# Side-chain edits to a minibinder against a Streptococcus ferus acetyltransferase

An exposed β-strand poses a double problem: a binder must match its backbone hydrogen bonds while accommodating the side chains around it. On this GNAT family acetyltransferase from Streptococcus ferus, the N-terminal strand and a nearby helix mix glutamates with aromatic and aliphatic residues. All structures and binding changes described here were predicted computationally, not observed.

Target sequence: MKIEQEVFFQEARSEDAEGFIALLHRGAEDSDFLILDQDYFAGQEAALGQVFDNSFQTSGSFYLLAKIGQKPIGALTIKADAHPRMNHIGDLFMLVAKDYWNQGIGQILLEEGIRWAEETASIRRLELTVQKRNSPAVHLYEKFGFEIEGTKQRGAKTKDGEFLDVYLMGKLID

Starting 64-residue binder: MRDRRDIALRIVKDEKGNRFYLLRYRNRDGERSVFAVYKNGDPYKSFEELREEYPEVAEEVEKW

Structure prediction before any mutation:
């Protein structure tokens, strides 16, 4: 018997900024499930690193990485809305690199994100968008108490121009 | 104030090609090992059952 893989789930720090940006770009290359501008975070590694380090000082953000060695292969982020009358709403984003799908990594990320939201007193709602066709992700979110609250018809399109419906999903945190 | 998330997952493979997913939580007071075995997506029901069927895997959990 031998260890094939070790994965560490650790909150992001400043040194993780470059690897996180690389993960986002890889995710956008792997599928049309992630839609990312090519210049997203371009030249902003240091600023993102500061955001990661500051997240331990605030109750409004959470950045969790799944890593092999020092390389991020998955991420979950939760960010409260900036507006004080909406800052109880956490915007949830999750990505796992395609080579690591169907290994329980997304479930662990999601469970820990929900646990964080339950522990922080300021978040009372999590919300996300997900393509209707991404049935495994929709099922996972439903398993953990997210409900479909609306459908954005033609909410996205593929690289080839095919329109995609997008679900808005929400979970209340009490 | 809050515990930072520090969770380790080991994916181990036996000689027959079975994959086992071993999960360990760590917090500031200590650690708690949780494991999952994925073979066709099925988790194990108990550590006793794991020890009986896959003693080498159970030993790895206990070492960790």
């Amino acid at each position: 018997m031998k260890i094939e893989q070790e994965v560490f789930f650790q909150e992001a720090r400043s040194e993780d900024a470059e690897g996180f940006i690389a993960l986002l770009h890889r995710g956008a290359e792997d599928s049309d499930f992630l839609i990312l501008d090519q210049d997203y975070f371009a030249g902003q590694e240091a600023a993102l690193g500061q955001v990661f380090d500051n997240s331990f000082q605030t109750s409004g953000s959470f950045y969790l990485l799944a890593k092999i060695g020092q390389k991020p292969i998955g991420a979950l982020t939760i960010k409260a809305d900036a507006h004080p009358r909406m800052n109880h709403i956490g915007d949830l984003f999750m990505l796992v690199a395609k080579d690591y799908w169907n290994q329980g990594i997304g479930q662990i990320l999601l469970e820990e994100g929900i646990r964080w939201a339950e522990e922080t007193a300021s978040i009372r709602r999590l919300e996300l968008t997900v393509q209707k066709r991404n049935s495994p992700a929709v099922h996972l979110y439903e398993k953990f108490g997210f409900e479909i609250e609306g459908t954005k018809q033609r909410g996205a399109k593929t690289k080839d121009g095919e329109f995609l419906d997008v679900y808005l999903m929400g979970k209340l945190i009490d | 104030m809050r515990d930072r998330r520090d969770i380790a997952l080991r994916i181990v493979k036996d000689e027959k090609g079975n994959r086992f997913y071993l999960l360990r939580y760590r917090n500031r007071d200590g650690e708690r090992s949780v494991f999952a075995v994925y073979k066709n997506g099925d988790p194990y029901k108990s550590f006793e059952e794991l020890r009986e069927e896959y003693p080498e895997v159970a030993e790895e959990v206990e070492k960790w």

The binder's first strand paired with the target's N-terminal strand. Each variant was built on and compared with the template, the best design up to that point.

## 1. Arg4 to His

Replacing binder loop residue Arg4 with His reduced predicted binding. Arg4 had rested against target Phe56, close to the like charge of Arg13, whereas histidine only grazed target Glu11. Binder Arg5 also lost its hold on target Glu11, Phe62 and Trp116. These losses apparently outweighed any relief of repulsion.

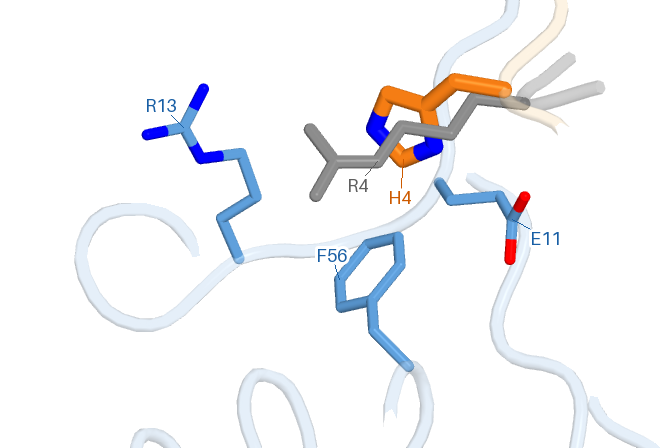
Arg4 to His near target Glu11, Arg13 and Phe56, with the old side chain gray, the new one orange and target residues blue. In every panel, a dashed line is a polar contact in that particular model; the text follows the consensus of the predictions, so the two can differ.

## 2. Lys13 to Glu and Tyr21 to Ser

This variant ranked lower and could not be placed reliably on the target. Binder Lys13 had paired its backbone with target Lys2, while Tyr21, on the second strand, lay against target Gln103. Glutamate might be repelled by target Glu4, and serine offers less surface, but neither effect was isolated.

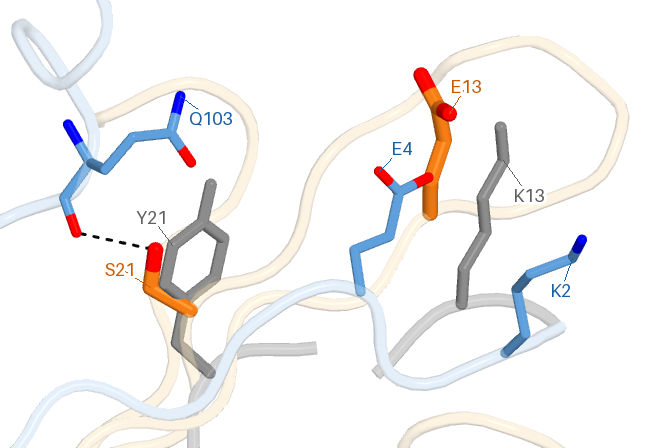
Lys13 to Glu and Tyr21 to Ser, with target Lys2, Glu4 and Gln103.

## 3. Ile11 to Tyr

Tyrosine in place of first-strand Ile11 was computed to be unfavorable. It kept the backbone pairing with target Glu4 and Gln5, reached Val7 and hydrogen-bonded to the Gln103 backbone. However, binder Arg5 lost target Glu11 and Phe62 and approached the like-charged Arg115. The local gain may have cost fit elsewhere.

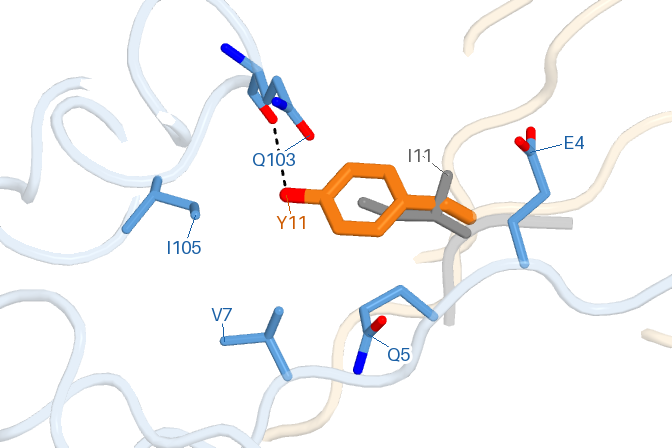
Ile11 to Tyr, with target Glu4, Gln5, Val7 and Gln103.

## 4. Arg4 to Trp and Ile11 to Val

Together these edits made the binder less likely to bind, by the model, and left its placement uncertain. Tryptophan replaced the flexible side chain beside target Phe56, and valine shortened the one against target Gln5. Their separate effects were unknown.

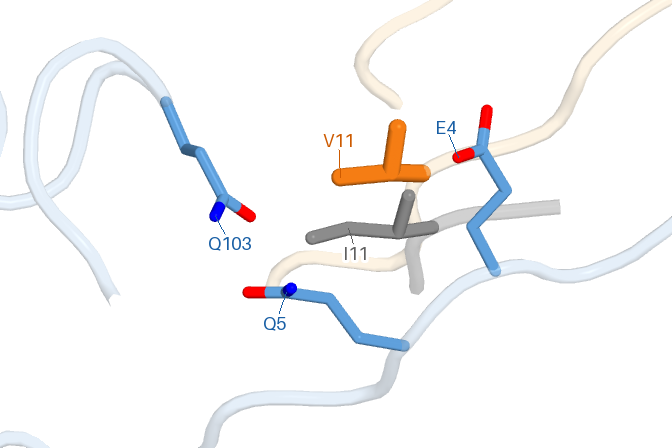
Ile11 to Val, with target Glu4, Gln5 and Gln103.

## 5. Arg5 to Lys and Tyr21 to Val

Predicted affinity fell with this pair, and no dependable complex emerged. Binder Arg5 had formed salt bridges with target Glu112 and Glu119 while lying against Phe62, Leu64 and Trp116. Lysine keeps the charge but lacks the broad guanidinium group, which may have mattered, as might removing the Tyr21 ring from target Gln103.

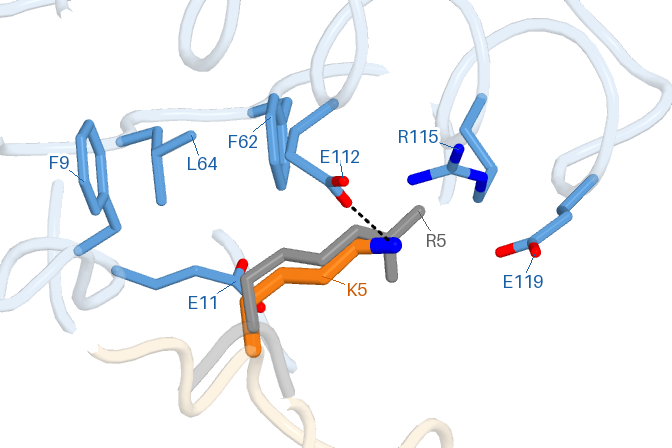
Arg5 to Lys, with target Phe62, Leu64, Glu112 and Glu119.

## 6. Arg2 to Tyr

With Tyr replacing Arg2 in the binder's N-terminal loop, predicted binding was greatly improved. Arginine had formed a salt bridge with target Glu11 and touched Trp116. Tyrosine nestled among target Phe62, Glu112, Arg115, Trp116 and Glu119, hydrogen-bonding to Glu112. A ring with a polar tip seems well suited to this aromatic patch bordered by charges.

The backbone of binder Met1 gained a hydrogen bond to target Glu119, and that of Asp3 bonded to Arg115 and Glu119, although binder Arg5 left target Glu11. This variant became the template.

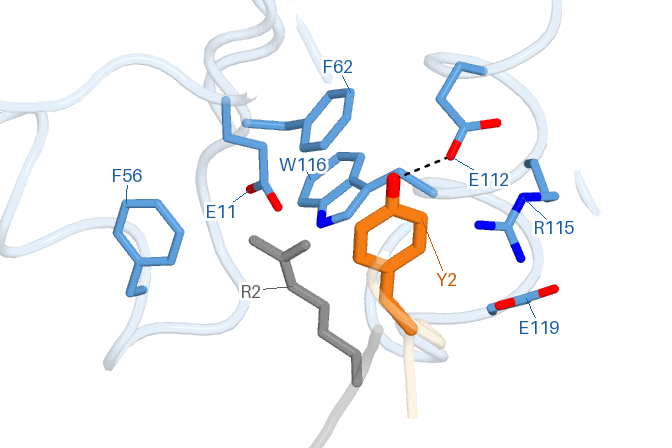
Arg2 to Tyr, with target Glu11, Phe62, Glu112, Arg115, Trp116 and Glu119.

## 7. Ile7 to Tyr and Leu9 to Arg

The variant ranked far lower, without a trustworthy binding geometry. Binder Ile7 and Leu9 had paired with target Phe9 and Val7, respectively, and both side chains had contacted target Ile108. Altering both at once may have disrupted this hydrophobic cluster, but the pair did not show whether either was tolerable alone.

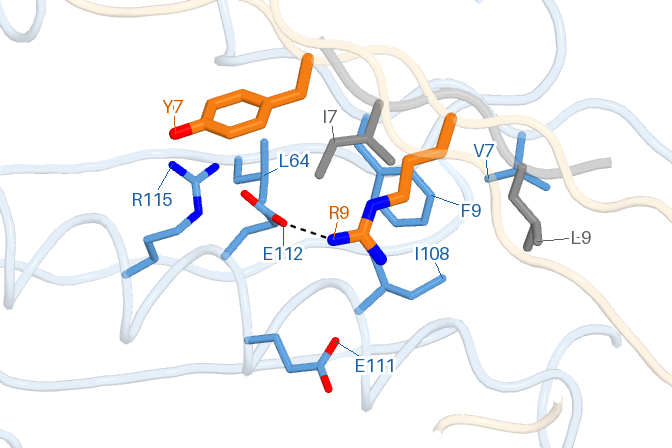
Ile7 to Tyr and Leu9 to Arg, with target Val7, Phe9 and Ile108.

## 8. Tyr2 to Phe and Val57 to Leu

These edits sharply reduced predicted affinity. Phe2 kept contact with target Trp116 but shifted toward Thr58 and Ser59, and binder Met1 and Asp3 lost their backbone bonds to the target helix. Leu57, in the binder's second helix, touched target Met1 as valine had. The missing hydroxyl, formerly bonded to target Glu112, was the likelier cause, though it was not tested alone.

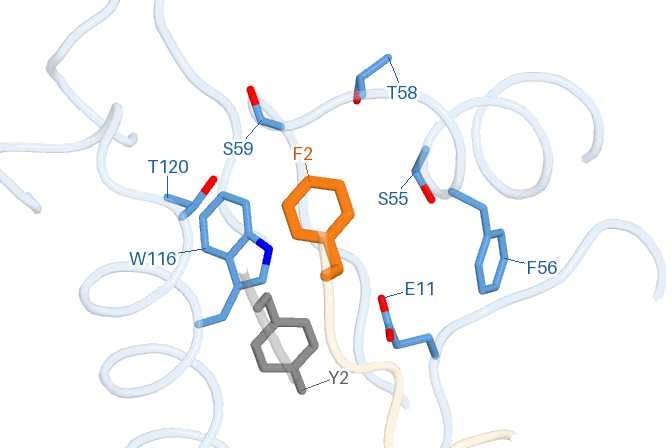
Tyr2 to Phe, with target Thr58, Ser59 and Trp116.

## 9. Arg4 to Tyr and Lys13 to Tyr

The combination was computed to be strongly unfavorable. In this template, Arg4 formed a salt bridge with target Glu11 and a hydrogen bond to the Phe56 backbone; Tyr4 made only glancing contacts. Tyr13 still lay against target Glu4 but lost the pairing with Lys2. Both ends of the paired strand thus appeared to loosen.

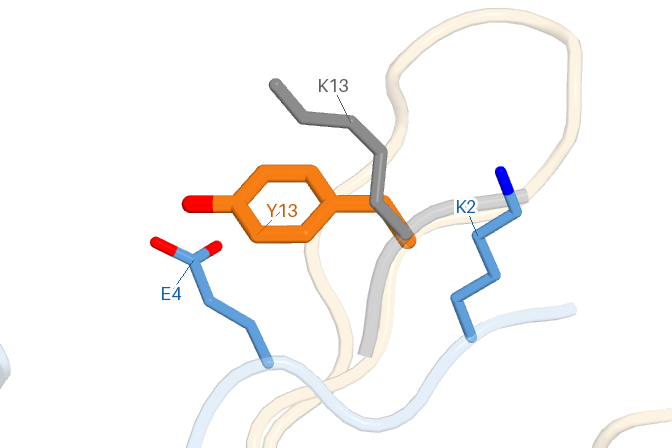
Lys13 to Tyr, with target Lys2 and Glu4.

## 10. Lys13 to His and Trp64 to Tyr

Predicted binding was reduced by this pair. His13 preserved the pairing with target Lys2 and added a hydrogen bond to Glu4. At the binder's C-terminus, Tyr64 hydrogen-bonded to target Glu6, which tryptophan had only brushed. These contacts did not explain the decline.

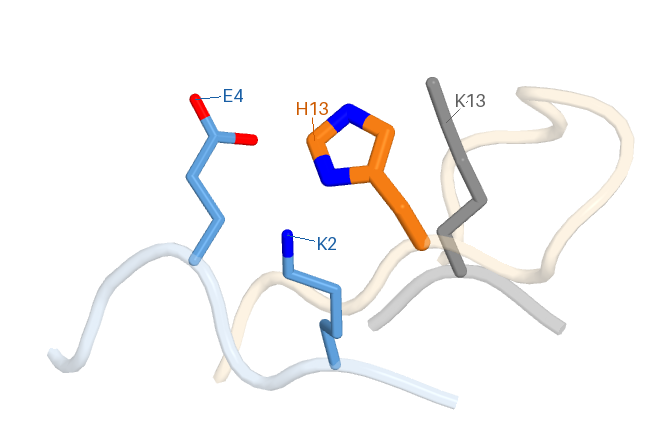
Lys13 to His, with target Lys2 and Glu4.

## 11. Ile7 to Tyr and Lys13 to Tyr

This variant was much less likely to bind, by the model. Both tyrosines maintained strand pairing. Tyr7 gained a hydrogen bond to target Glu112 but lost contact with Ile108, while salt bridges disappeared between binder Arg5 and target Glu112, and between binder Arg19 and target Glu4. The rings may have displaced these arginines from their partners.

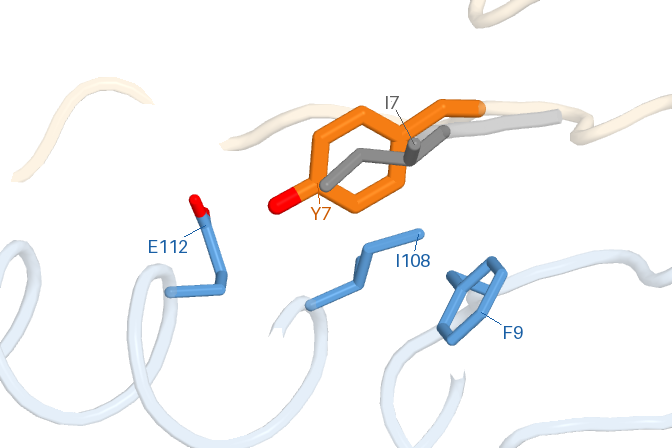
Ile7 to Tyr, with target Phe9, Ile108 and Glu112.

## 12. Met1 to Leu and Arg5 to Lys

Predicted affinity fell steeply with these edits. Leu1 lacked methionine's backbone bond to target Glu119, and Lys5 lacked arginine's salt bridge with target Glu112. Binder Asp3 and Ile7 also lost target Arg115 and Ile108, respectively. Chemically conservative changes thus appeared to weaken the grip on the target helix, though their shares could not be separated.

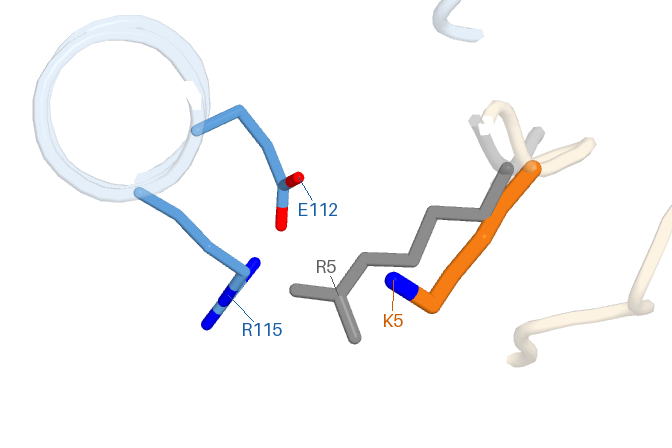
Arg5 to Lys, with target Glu112 and Arg115.

## 13. Leu9 to Ala and Leu23 to Asp

The resulting binder ranked much lower, and its position on the target was unresolved. Leu9 and second-strand Leu23 had both been in contact with target Ile108. Shrinking one and charging the other plausibly left this nonpolar surface poorly covered.

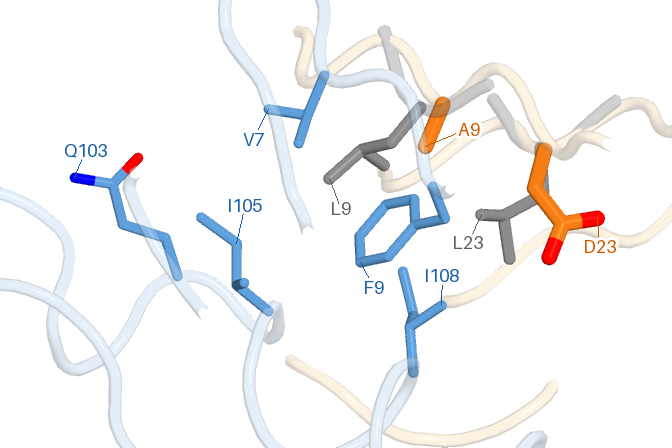
Leu9 to Ala and Leu23 to Asp, with target Val7, Phe9 and Ile108.

## 14. Ile11 to Leu and Tyr38 to Arg

Predicted affinity rose with this pair. Leu11 retained the backbone pairing, while its side chain kept target Gln5 and exchanged Gln103 for Glu4. Loop position 38 made no persistent target contact before or after, but neighboring binder Lys39 gained a backbone bond to target Gly104, and binder Asp14 reached target Met1. Some hydrophobic contacts were lost, so a subtle repositioning seemed likely, attributable to neither edit alone. Both were carried into the template.

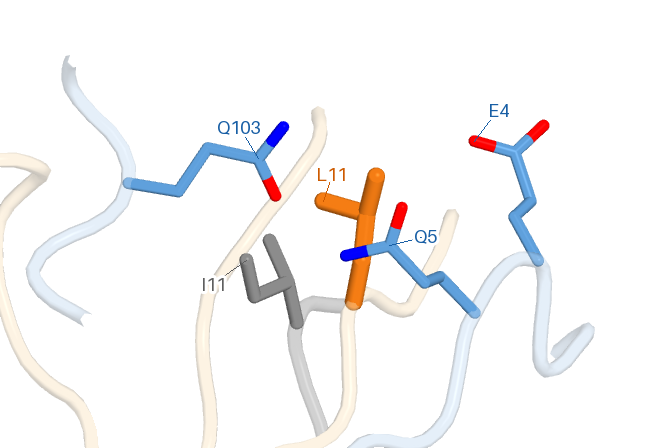
Ile11 to Leu, with target Glu4, Gln5 and Gln103.

## 15. Lys13 to Arg and Asp14 to Ala

These edits were computed to be highly unfavorable, with no reliable docked arrangement. Binder Lys13 had engaged target Lys2 and Glu4, and Asp14 had touched target Met1. Since arginine preserves the charge, altered shape or loss of the aspartate may have unsettled this end of the strand.

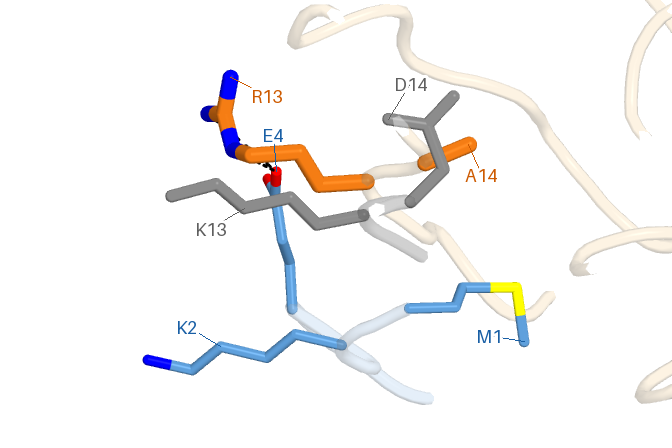
Lys13 to Arg and Asp14 to Ala, with target Met1, Lys2 and Glu4.

## 16. Leu9 to Phe and Tyr25 to Gly

Predicted binding was greatly reduced, and the modelled complex was doubtful. Leu9 had rested on target Ile108, whereas second-strand Tyr25 only skimmed target Glu111. A rigid ring might fit poorly at position 9, or glycine might destabilize the binder's own sheet.

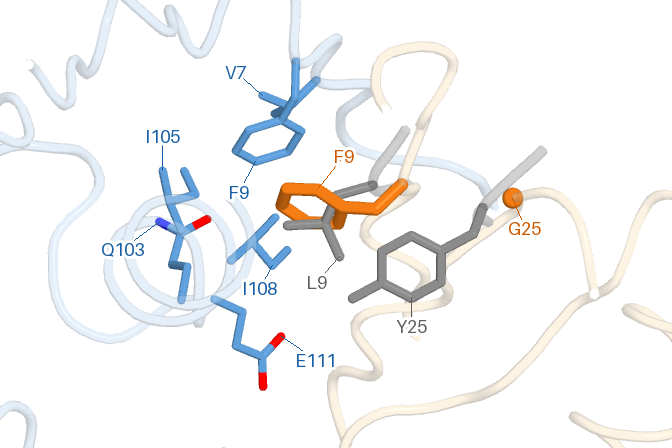
Leu9 to Phe and Tyr25 to Gly, with target Val7, Ile108 and Glu111.

## 17. Leu9 to Arg and Lys13 to Gln

This variant ranked higher. Arg9 gave up leucine's contact with target Ile108 but kept the Val7 pairing and hydrogen-bonded to target Gln5 and the Gln103 backbone. Gln13 preserved lysine's contacts with target Lys2 and Glu4. Arginine's reach to polar partners offered a plausible, though not isolated, explanation. Its different showing in variant 7 may have reflected the accompanying Tyr7 or the earlier template. Both edits were retained.

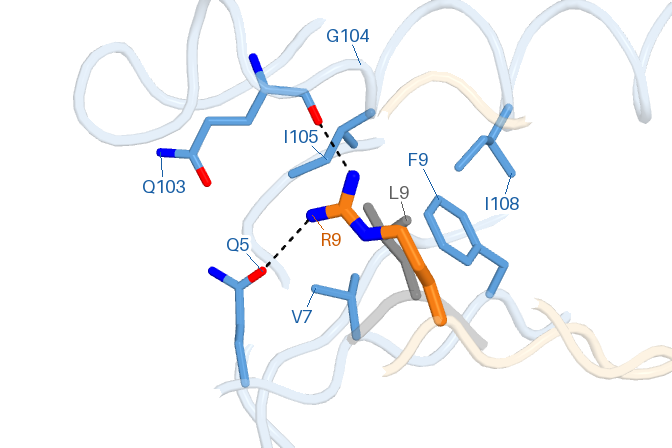
Leu9 to Arg, with target Gln5, Val7, Gln103 and Ile108.

## The resulting design

Variant 17 was the best overall, carrying Tyr2, Arg9, Leu11, Gln13 and Arg38. It ranked far above the starting binder and had a confidently predicted interface.

Final sequence: MYDRRDIARRLVQDEKGNRFYLLRYRNRDGERSVFAVRKNGDPYKSFEELREEYPEVAEEVEKW

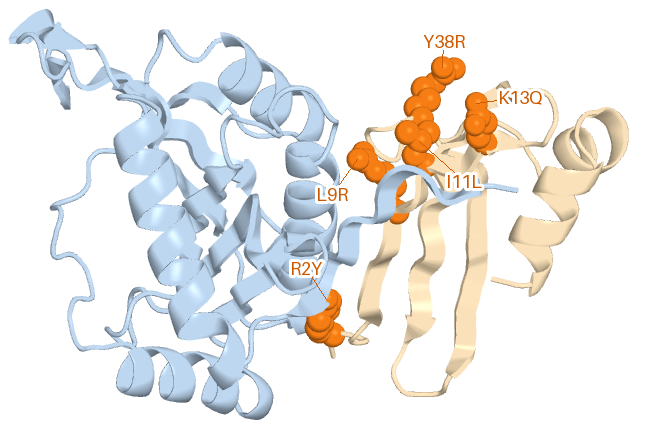
The whole final complex, with the target pale blue, the binder pale orange and side chains that differ from the start as orange spheres.

## What the predictions favor

The predictions favor continuous backbone pairing between binder positions 7 to 13 and the target strand from Lys2 to Phe9, anchored by a loop against the target helix. Tyrosine at binder position 2 has the clearest support, combining contact with target Phe62 and Trp116 with a hydrogen bond to Glu112. Arginines at binder positions 4 and 5 supply salt bridges to target Glu11 and Glu112.

Along the binder strand, the preferred side chains are aliphatic at positions 7 and 11, long and hydrogen-bonding at 9, and glutamine at 13, although this evidence comes mostly from paired edits. In the final model, binder Arg10 and Arg19 form salt bridges with target Glu6 and Glu4, binder residues 39, 40 and 42 engage target Asn102, Gln103, Gln107 and Lys143, and the binder's second helix covers target Met1.

Edits to avoid, on the same largely paired evidence, include removing the Tyr2 hydroxyl, replacing Arg4 or Arg5, placing aromatic rings at positions 7, 9, 11 or 13, and truncating second-strand side chains. A new hydrogen bond is not enough for a higher ranking, particularly when established contacts are lost elsewhere.